# A minibinder against Seleniivibrio dihydrofolate reductase

This site on Seleniivibrio dihydrofolate reductase posed a problem of mixed chemistry. The target's Ile78, Leu79, Val82 and Ile107 offered hydrocarbon surface, but among them lay polar Gln103 and Asn106, acidic Glu86 and Glu133, and basic Arg83 and Arg152. A binder had to cover nonpolar groups without stranding their polar neighbours.

Target sequence: MKELYLIAAMTKDRVIGSDGKMPWHIPQDLKMFRKITTGNIVVMGRKTYESIGKPLPERENIVLSHTPVEGVTVCGSILEAVRIGELSDKKLFFIGGAEVYGQVINIVSHMLISWINGSHKGDSYFPEIDFSEWHEADKAYYDDFTMVHYTRRQSSSYSLI

Starting binder, 69 residues: MSERKRELIERIRRAMGSRSLEELRREIRRFVRESPDPKAAERIAAQAARMKDKEQAELLLLMVERQLP

Predicted complex (target, then binder):
């Protein structure tokens, strides 16, 4: 079964946006996002795509919309996007916004989260995270954020040995 | 995957085609009563209880496929 990813940047209280934009500007986080997603599939909601303004280069862009969007692949549902990813060797990353994260947090097995330092006010939030379901597989510290790779804890079958 | 899981997936797909969400809810409740993975079963039961439309049924299908043994 193909593993699914989300990648997000948020404050400790899970702010991801304000007025349709990220409330911070952290070039190193953007650089890591590009490095991680380049060569892969990115899936986003229509509003997130409109905020970015153009397809992200060097990635296969999928926009979730019930109406056509010029210049990109459009899927009408999360299921359709996942099925496209299952036909590819590329990783599939959900990249936002808040509604998309809320829909997919229960189907992804990987979260790449940049925990942004400091406080930022916002009107858009990442869904509540049940950390008992997630293992910290890797962590990297930067000046303005900490990036953590979470993997979903698997069922208890490991205890059979 | 288990025969029970394959049957549930097939019934979810069939229900989505027929728009019979109530039948799907009943099947999921039956399936989770005897699930070997109580954590996954609890998450799926909660999602099924909130299910109101086809998109939520599609998310439920993905959860069943990826999280049930």
């Amino acid at each position: 079964m193909k593993e699914l990813y989300l990648i997000a940047a948020m404050t400790k209280d899970r702010v991801i946006g304000s007025d349709g934009k990220m409330p911070w500007h952290i070039p190193q986080d953007l650089k890591m996002f590009r490095k991680i997603t380049t060569g892969n599939i990115v899936v986003m909601g229509r509003k997130t795509y409109e905020s970015i303004g153009k397809p992200l280069p060097e990635r296969e862009n999928i926009v979730l919309s019930h109406t056509p969007v010029e210049g990109v692949t459009v899927c009408g549902s999360i299921l359709e996007a996942v099925r496209i990813g299952e036909l590819s060797d590329k990783k599939l990353f959900f990249i936002g916004g808040a509604e998309v994260y809320g829909q997919v947090i229960n189907i992804v097995s990987h979260m790449l989260i940049s925990w942004i330092n400091g406080s930022h006010k916002g009107d858009s939030y990442f869904p509540e995270i049940d950390f008992s379901e997630w293992h910290e597989a890797d962590k990297a510290y930067y000046d303005d954020f900490t990036m953590v790779h979470y993997t979903r804890r698997q069922s208890s079958s490991y205890s059979l040995i | 995957m288990s025969e029970r899981k394959r049957e549930l997936i097939e019934r979810i797909r069939r229900a989505m085609g027929s728009r019979s969400l109530e039948e799907l809810r009943r099947e999921i409740r039956r399936f989770v009563r005897e699930s070997p993975d109580p954590k996954a079963a609890e998450r799926i039961a909660a999602q099924a209880a909130r299910m109101k439309d086809k998109e939520q049924a599609e998310l439920l299908l993905l959860m069943v496929e990826r999280q049930l043994p």

All structures and changes in binding came from computation, and none was measured. Each candidate carried mutations in the binder and was compared with the incumbent, the best design up to that point.

## p.Arg66Gln

For p.Arg66Gln, predicted affinity was far lower than the incumbent's. Arg66, on binder helix 4, had lain against target Met1 and Leu4, hydrogen-bonded to the Lys2 backbone and formed a salt bridge with Glu86. The candidate could not be placed reliably. Glutamine is shorter and neutral, so it probably lacked both the reach and the charge for that job.

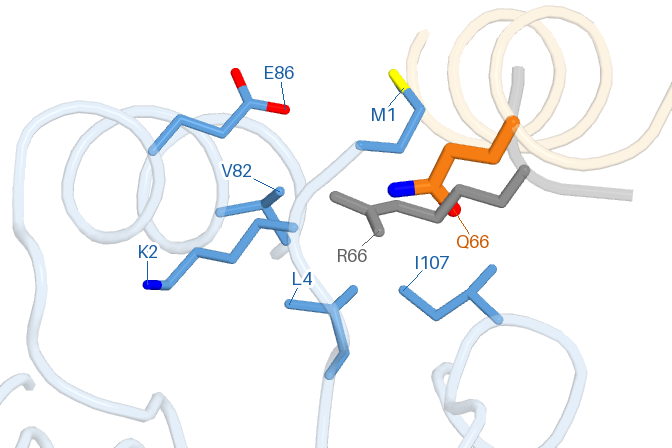
Binder p.Arg66Gln near target Met1, Lys2, Leu4 and Glu86, with the old side chain gray, the new one orange and target residues blue. These views use one predicted model apiece and draw its polar contacts as dashes; some don't hold up in repeat predictions, and the text doesn't count them.

## p.Leu62Phe/p.Gln67Trp

The p.Leu62Phe/p.Gln67Trp candidate was predicted to bind much worse. On helix 4, Leu62 had nestled among target Leu79, Val82 and Ile107, while Gln67 hydrogen-bonded to the backbone of target Asn106. No dependable binding geometry emerged. The aromatic rings may have crowded the interface, though neither was tested alone.

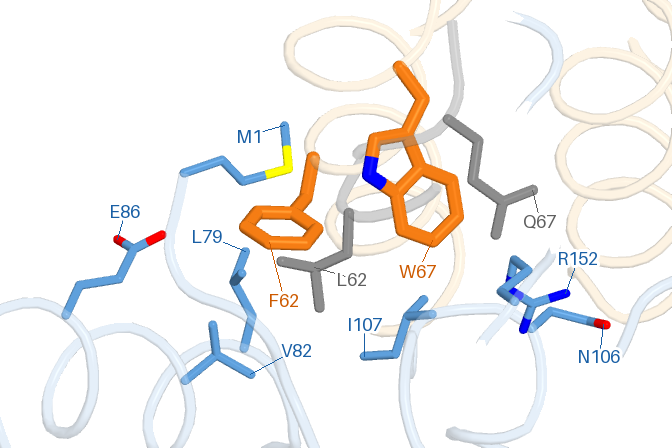
Binder p.Leu62Phe/p.Gln67Trp with target Leu79, Val82, Asn106 and Ile107.

## p.Leu59Gln

With p.Leu59Gln, the binder ranked below the incumbent in predicted affinity. Leu59, also on helix 4, had rested against target Ile78 and Gln103, and the candidate's placement was uncertain. An amide is costly to strip of water, and Ile78 offers it no side-chain hydrogen bond in return, which plausibly explained the loss.

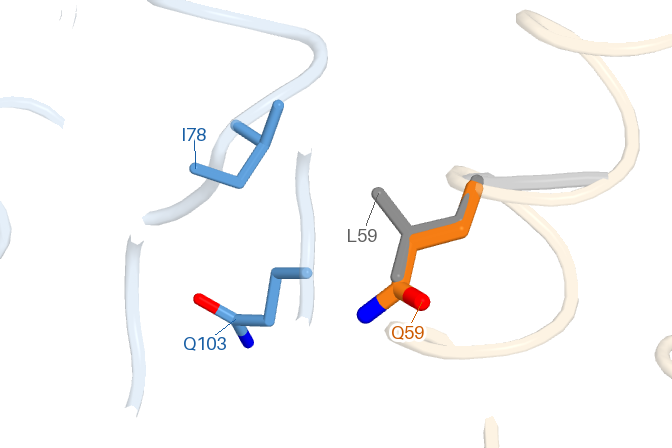
Binder p.Leu59Gln beside target Ile78 and Gln103.

## p.Glu58Asp/p.Leu62Phe

The computed outcome for p.Glu58Asp/p.Leu62Phe was a loss. Glu58, on helix 4, had hydrogen-bonded to target Ser77 and leaned on Leu79, next to the patch covered by binder Leu62. The modelled complex was too uncertain to read. Aspartate may have fallen short, or phenylalanine may have fitted poorly, as it had now appeared in another losing pair.

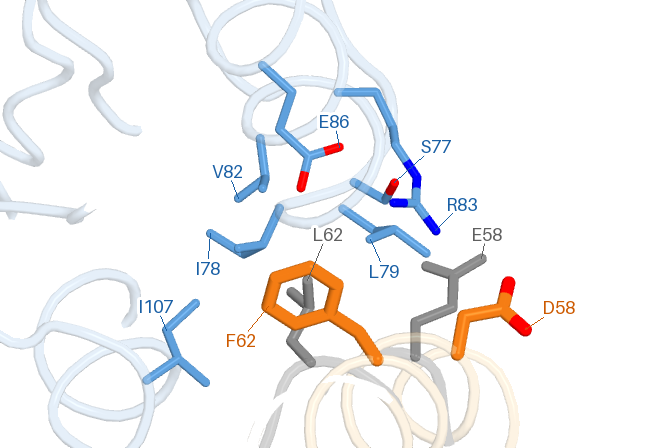
Binder p.Glu58Asp/p.Leu62Phe with target Ser77, Leu79, Val82 and Ile107.

## p.Leu59Lys/p.Leu62Ile

After p.Leu59Lys/p.Leu62Ile, predicted affinity worsened sharply. Both leucines had faced the target's nonpolar patch, and without them no clear arrangement was found. Lysine would bring a charge close to target Ile78, while isoleucine would move a branch toward the binder backbone and reshape the fit against Val82. Either could have contributed.

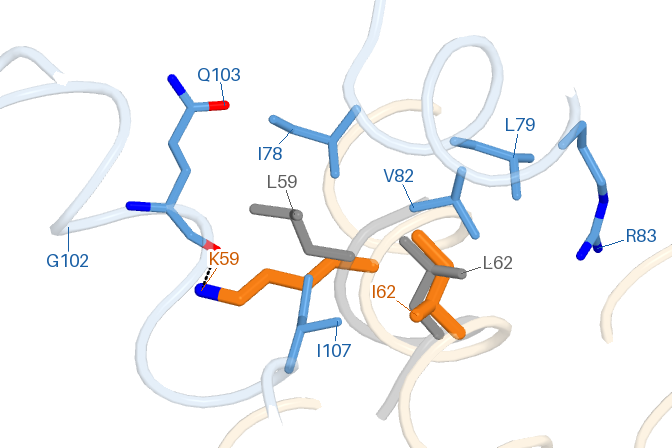
Binder p.Leu59Lys/p.Leu62Ile among target Ile78, Leu79, Val82, Gln103 and Ile107.

## p.Arg43Glu/p.Gln67Met

Modelled affinity after p.Arg43Glu/p.Gln67Met stood level with the incumbent's. Arg43, on helix 3, had formed a salt bridge with target Glu133 but sat near the like-charged Arg152. Glu43 instead hydrogen-bonded to target Asn106, and Met67 replaced a backbone hydrogen bond to that residue with packing.

Elsewhere, binder Lys39 formed salt bridges with target Asp130 and Glu133, and binder Met63 reached Ile107, while binder Leu59 left Ile78. The exchanges apparently cancelled, and the starting design remained the incumbent.

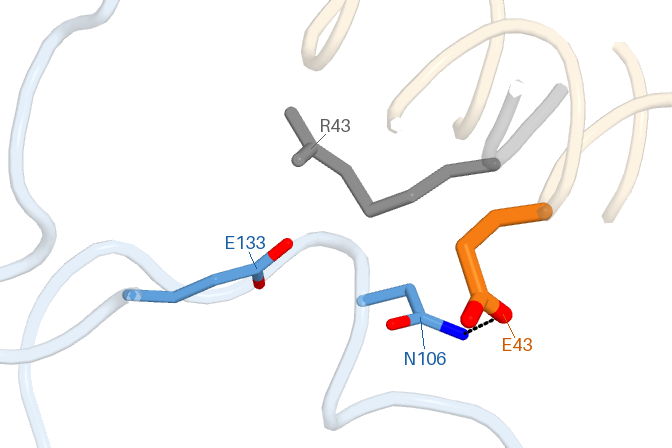
Binder p.Arg43Glu near target Asn106 and Glu133.

## p.Leu62Trp/p.Glu65Pro

For p.Leu62Trp/p.Glu65Pro, computed affinity was far lower. Glu65, on helix 4, had paired with target Arg83, despite lying near acidic Glu86. The candidate gave no trustworthy complex. Proline removes that charge and the backbone NH that a helix relies on, and tryptophan may have been too large for the leucine's place against target Val82.

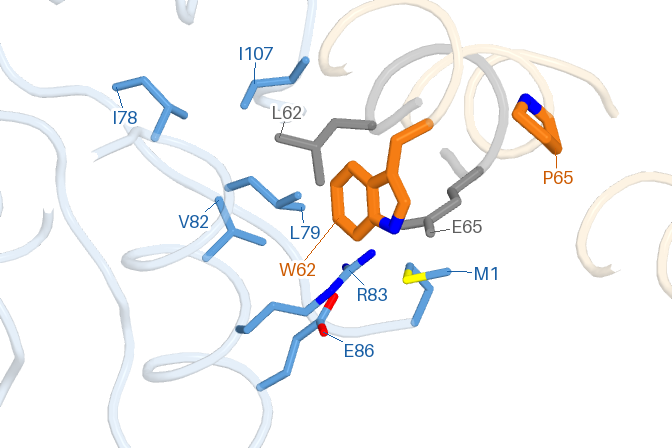
Binder p.Leu62Trp/p.Glu65Pro laid onto the earlier design's pose, with target Leu79, Val82, Arg83 and Glu86.

## p.Glu65Asp/p.Arg66Gln

The p.Glu65Asp/p.Arg66Gln candidate was expected to bind much more weakly. The original residues had formed neighbouring salt bridges to target Arg83 and Glu86, and their replacements could not be located with any certainty. Since p.Arg66Gln alone had caused a large predicted loss, this result said little about the shorter acid at position 65.

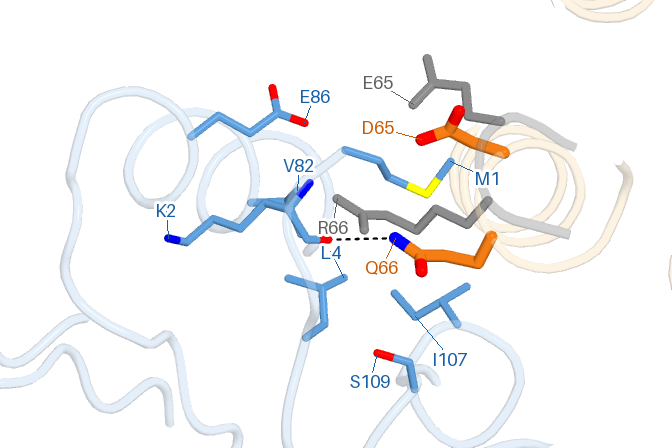
Binder p.Glu65Asp/p.Arg66Gln with target Met1, Lys2, Leu4 and Glu86.

## p.Arg43Met

With p.Arg43Met, the binder was predicted to rank below the incumbent, and its position on the target was unresolved. Methionine could mimic arginine's aliphatic stem but not its salt bridge to target Glu133. Because glutamate had been tolerated here alongside Met67, the likelier need was for some polar interaction, with positive charge being one way to supply it.

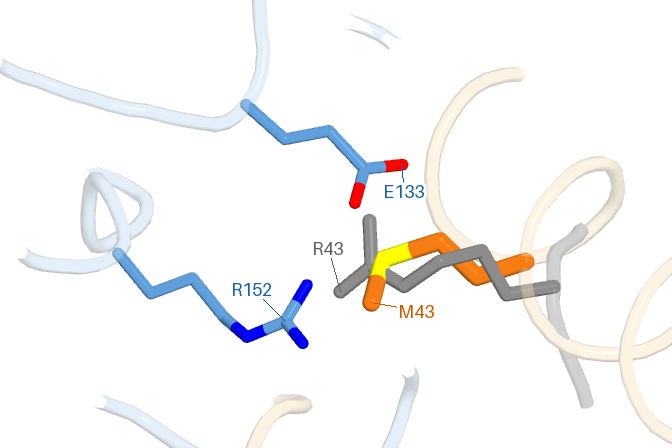
Binder p.Arg43Met near target Glu133 and Arg152.

## p.Arg43Lys/p.Leu59Ile

The predicted outcome for p.Arg43Lys/p.Leu59Ile was a gain, and this candidate became the incumbent. Lys43 kept the packing and salt bridge with target Glu133, along with the proximity to Arg152. Ile59 met target Ile78 and Gln103 just as leucine had. Both mutations preserved the local chemistry, but the unchanged contacts explained neither the gain nor which mutation produced it.

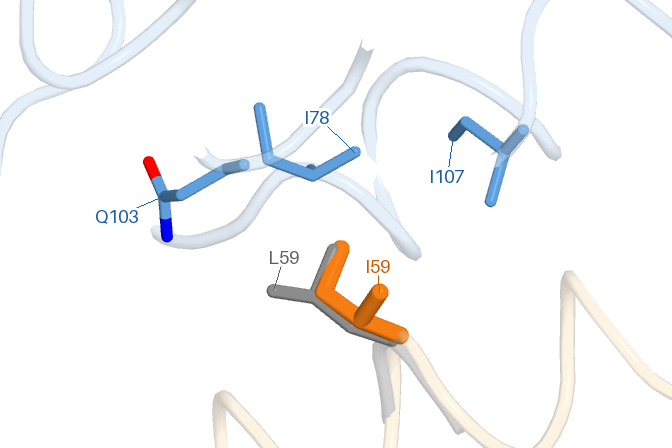
Binder p.Leu59Ile with target Ile78, Gln103 and Ile107.

## p.Gln67Arg

After p.Gln67Arg, computed affinity improved, and the mutation was carried forward. Arg67 retained the hydrogen bond to the target's Asn106 backbone, added a salt bridge to Glu133 and lay against Arg152. Its length and charge probably outweighed any repulsion from that arginine.

Nearby, binder Lys43 moved clear of target Arg152 and paired with Asp130. Binder Lys39 gained a hydrogen bond to target Ser132, and binder Met63 touched Ile107.

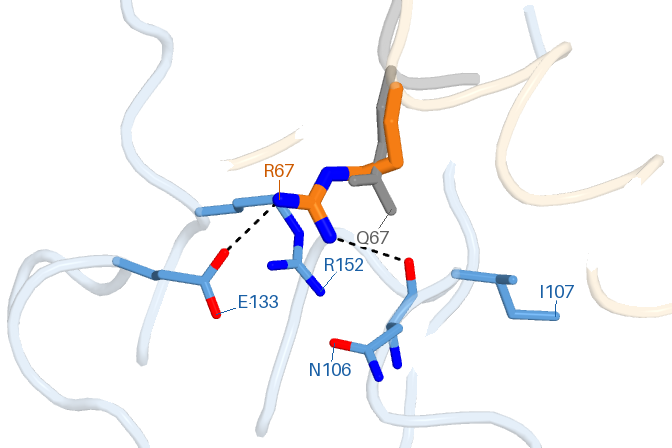
Binder p.Gln67Arg with target Asn106, Ile107, Glu133 and Arg152.

## p.Leu8Phe/p.Pro38Arg

Predicted affinity after p.Leu8Phe/p.Pro38Arg stood above the incumbent's, and both mutations were kept. Neither position 8 on helix 1 nor position 38 on helix 3 made a persistent target contact, before or after. However, binder Arg13 now rested on target Leu79 and binder Gln47 hydrogen-bonded to Asn106, while binder Glu58 lost its bond to Ser77. Any benefit was presumably indirect, perhaps through how the helices settled.

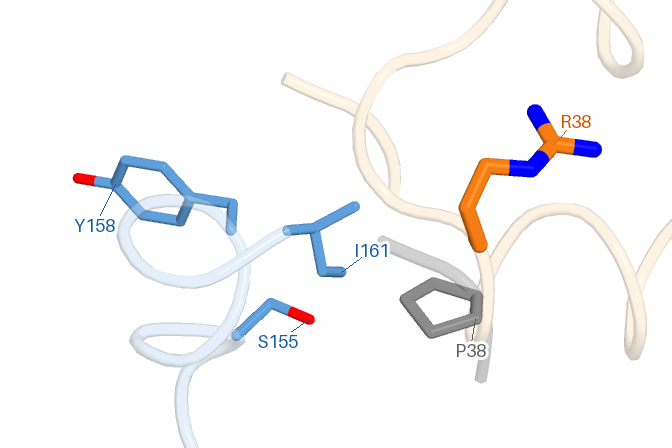
Binder p.Pro38Arg with target Ser155, Tyr158 and Ile161.

## p.Asp37Leu/p.Glu58Tyr

For p.Asp37Leu/p.Glu58Tyr, modelled affinity was far lower. Asp37, in a binder loop, had only grazed target Ser155, and leucine made fuller contact. Tyr58 lay against target Leu79 as glutamate had. These contacts did not account for the loss. Removing the acids may have upset the binder's charge balance or the start of helix 3, which an aspartate can cap.

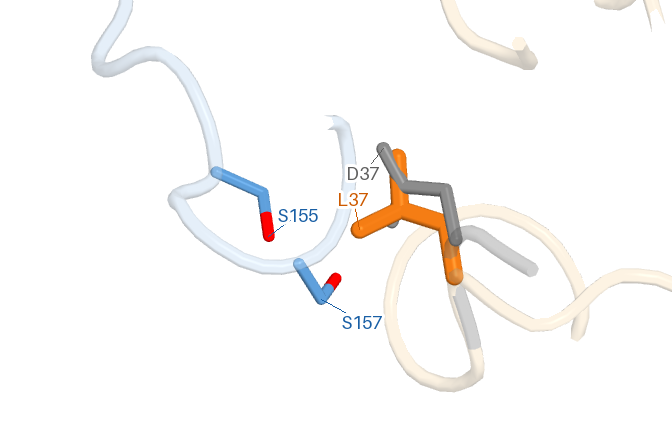
Binder p.Asp37Leu near target Ser155 and Ser157.

## p.Glu55Val/p.Glu58Gln

The p.Glu55Val/p.Glu58Gln candidate was predicted to bind less well. On helix 4, Glu55 had brushed target Gly76 and Ser77, whereas Val55 made only slight contact with Gln103. Gln58 largely withdrew from target Leu79. Binder Glu65 was no longer close to target Glu86, but that relief apparently did not compensate. Looser packing or the lost acidic charges may have been responsible.

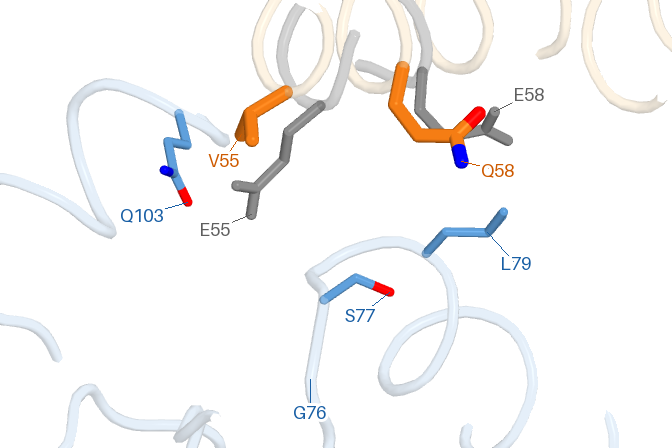
Binder p.Glu55Val/p.Glu58Gln with target Gly76, Ser77, Leu79 and Gln103.

## p.Gln47Leu/p.Val64Ile

With p.Gln47Leu/p.Val64Ile, the binder ranked above the incumbent in predicted affinity and replaced it. Leu47, on helix 3, gave up glutamine's hydrogen bond to target Asn106 and scarcely met that residue. Position 64, on helix 4, had no lasting target contact in either form.

Binder Lys43 took up a hydrogen bond to Asn106 and released target Asp130. Binder Glu55 bonded to target Gln103, binder Glu65 moved clear of Glu86, and binder Met63 lost Ile107. The rearranged polar contacts may have helped, but neither mutation could be credited separately.

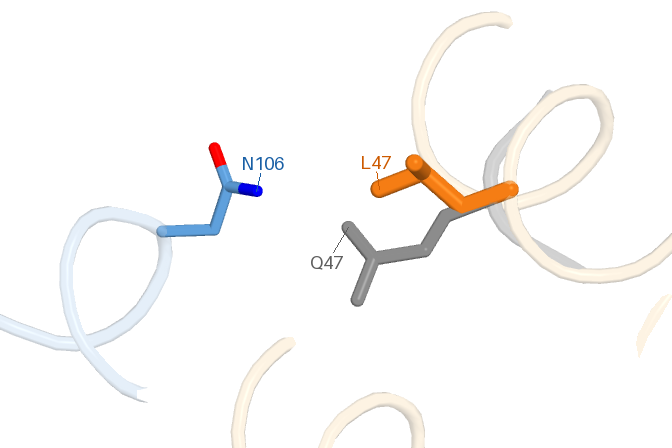
Binder p.Gln47Leu beside target Asn106.

## p.Ile59Thr/p.Arg67Gln

The computed outcome for p.Ile59Thr/p.Arg67Gln was a large loss, with no credible complex to inspect. Threonine kept isoleucine's branching but offered a hydroxyl and less hydrocarbon to target Ile78. Glutamine undid an earlier predicted gain by removing the charge that had paired with target Glu133. Both plausibly contributed.

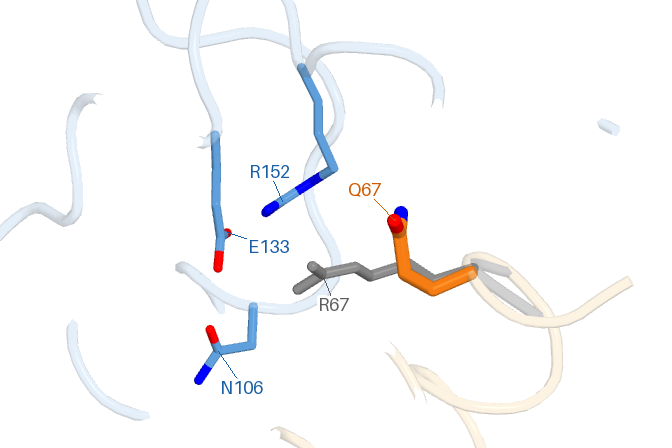
Binder p.Ile59Thr/p.Arg67Gln laid onto the earlier design's pose, showing position 67 with target Asn106, Glu133 and Arg152.

## The resulting design

The best design carried p.Leu8Phe/p.Pro38Arg/p.Arg43Lys/p.Gln47Leu/p.Leu59Ile/p.Val64Ile/p.Gln67Arg. It was predicted to bind far better than the starting design, and its interface was modelled with confidence.

Final binder: MSERKREFIERIRRAMGSRSLEELRREIRRFVRESPDRKAAEKIAALAARMKDKEQAEILLLMIERRLP

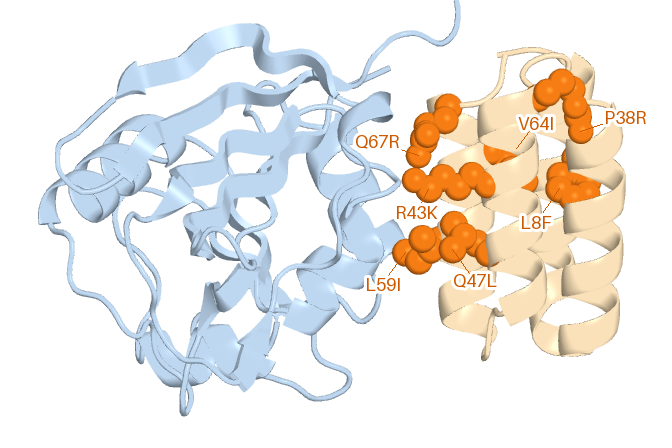
The whole final complex, with the target pale blue, the binder pale orange and side chains that differ from the start as orange spheres.

## What this target wants from a binder

The predictions favored an interface carried by binder helix 4, with medium-sized aliphatic residues at its centre: isoleucine or leucine at 59 against target Ile78 and Gln103, and leucine at 62 against Leu79 and Ile107. Binder Met63 covered target Asn106.

Around that centre they favored long, charged side chains. Binder Arg66 joined the target's N-terminal residues to Glu86, while Arg67 and, from helix 3, Lys43 each engaged target Asn106 and Glu133. Glutamates at 55 and 58 were worth keeping near target Gln103 and Leu79, although they were changed only in pairs of mutations.

The clearest things to avoid were glutamine at binder position 59 or 66 and methionine at 43, each a predicted loss on its own. Lysine or threonine at 59, aromatics or isoleucine at 62, proline at 65 and leucine at 37 appeared only in losing combinations, so the evidence against them was less direct.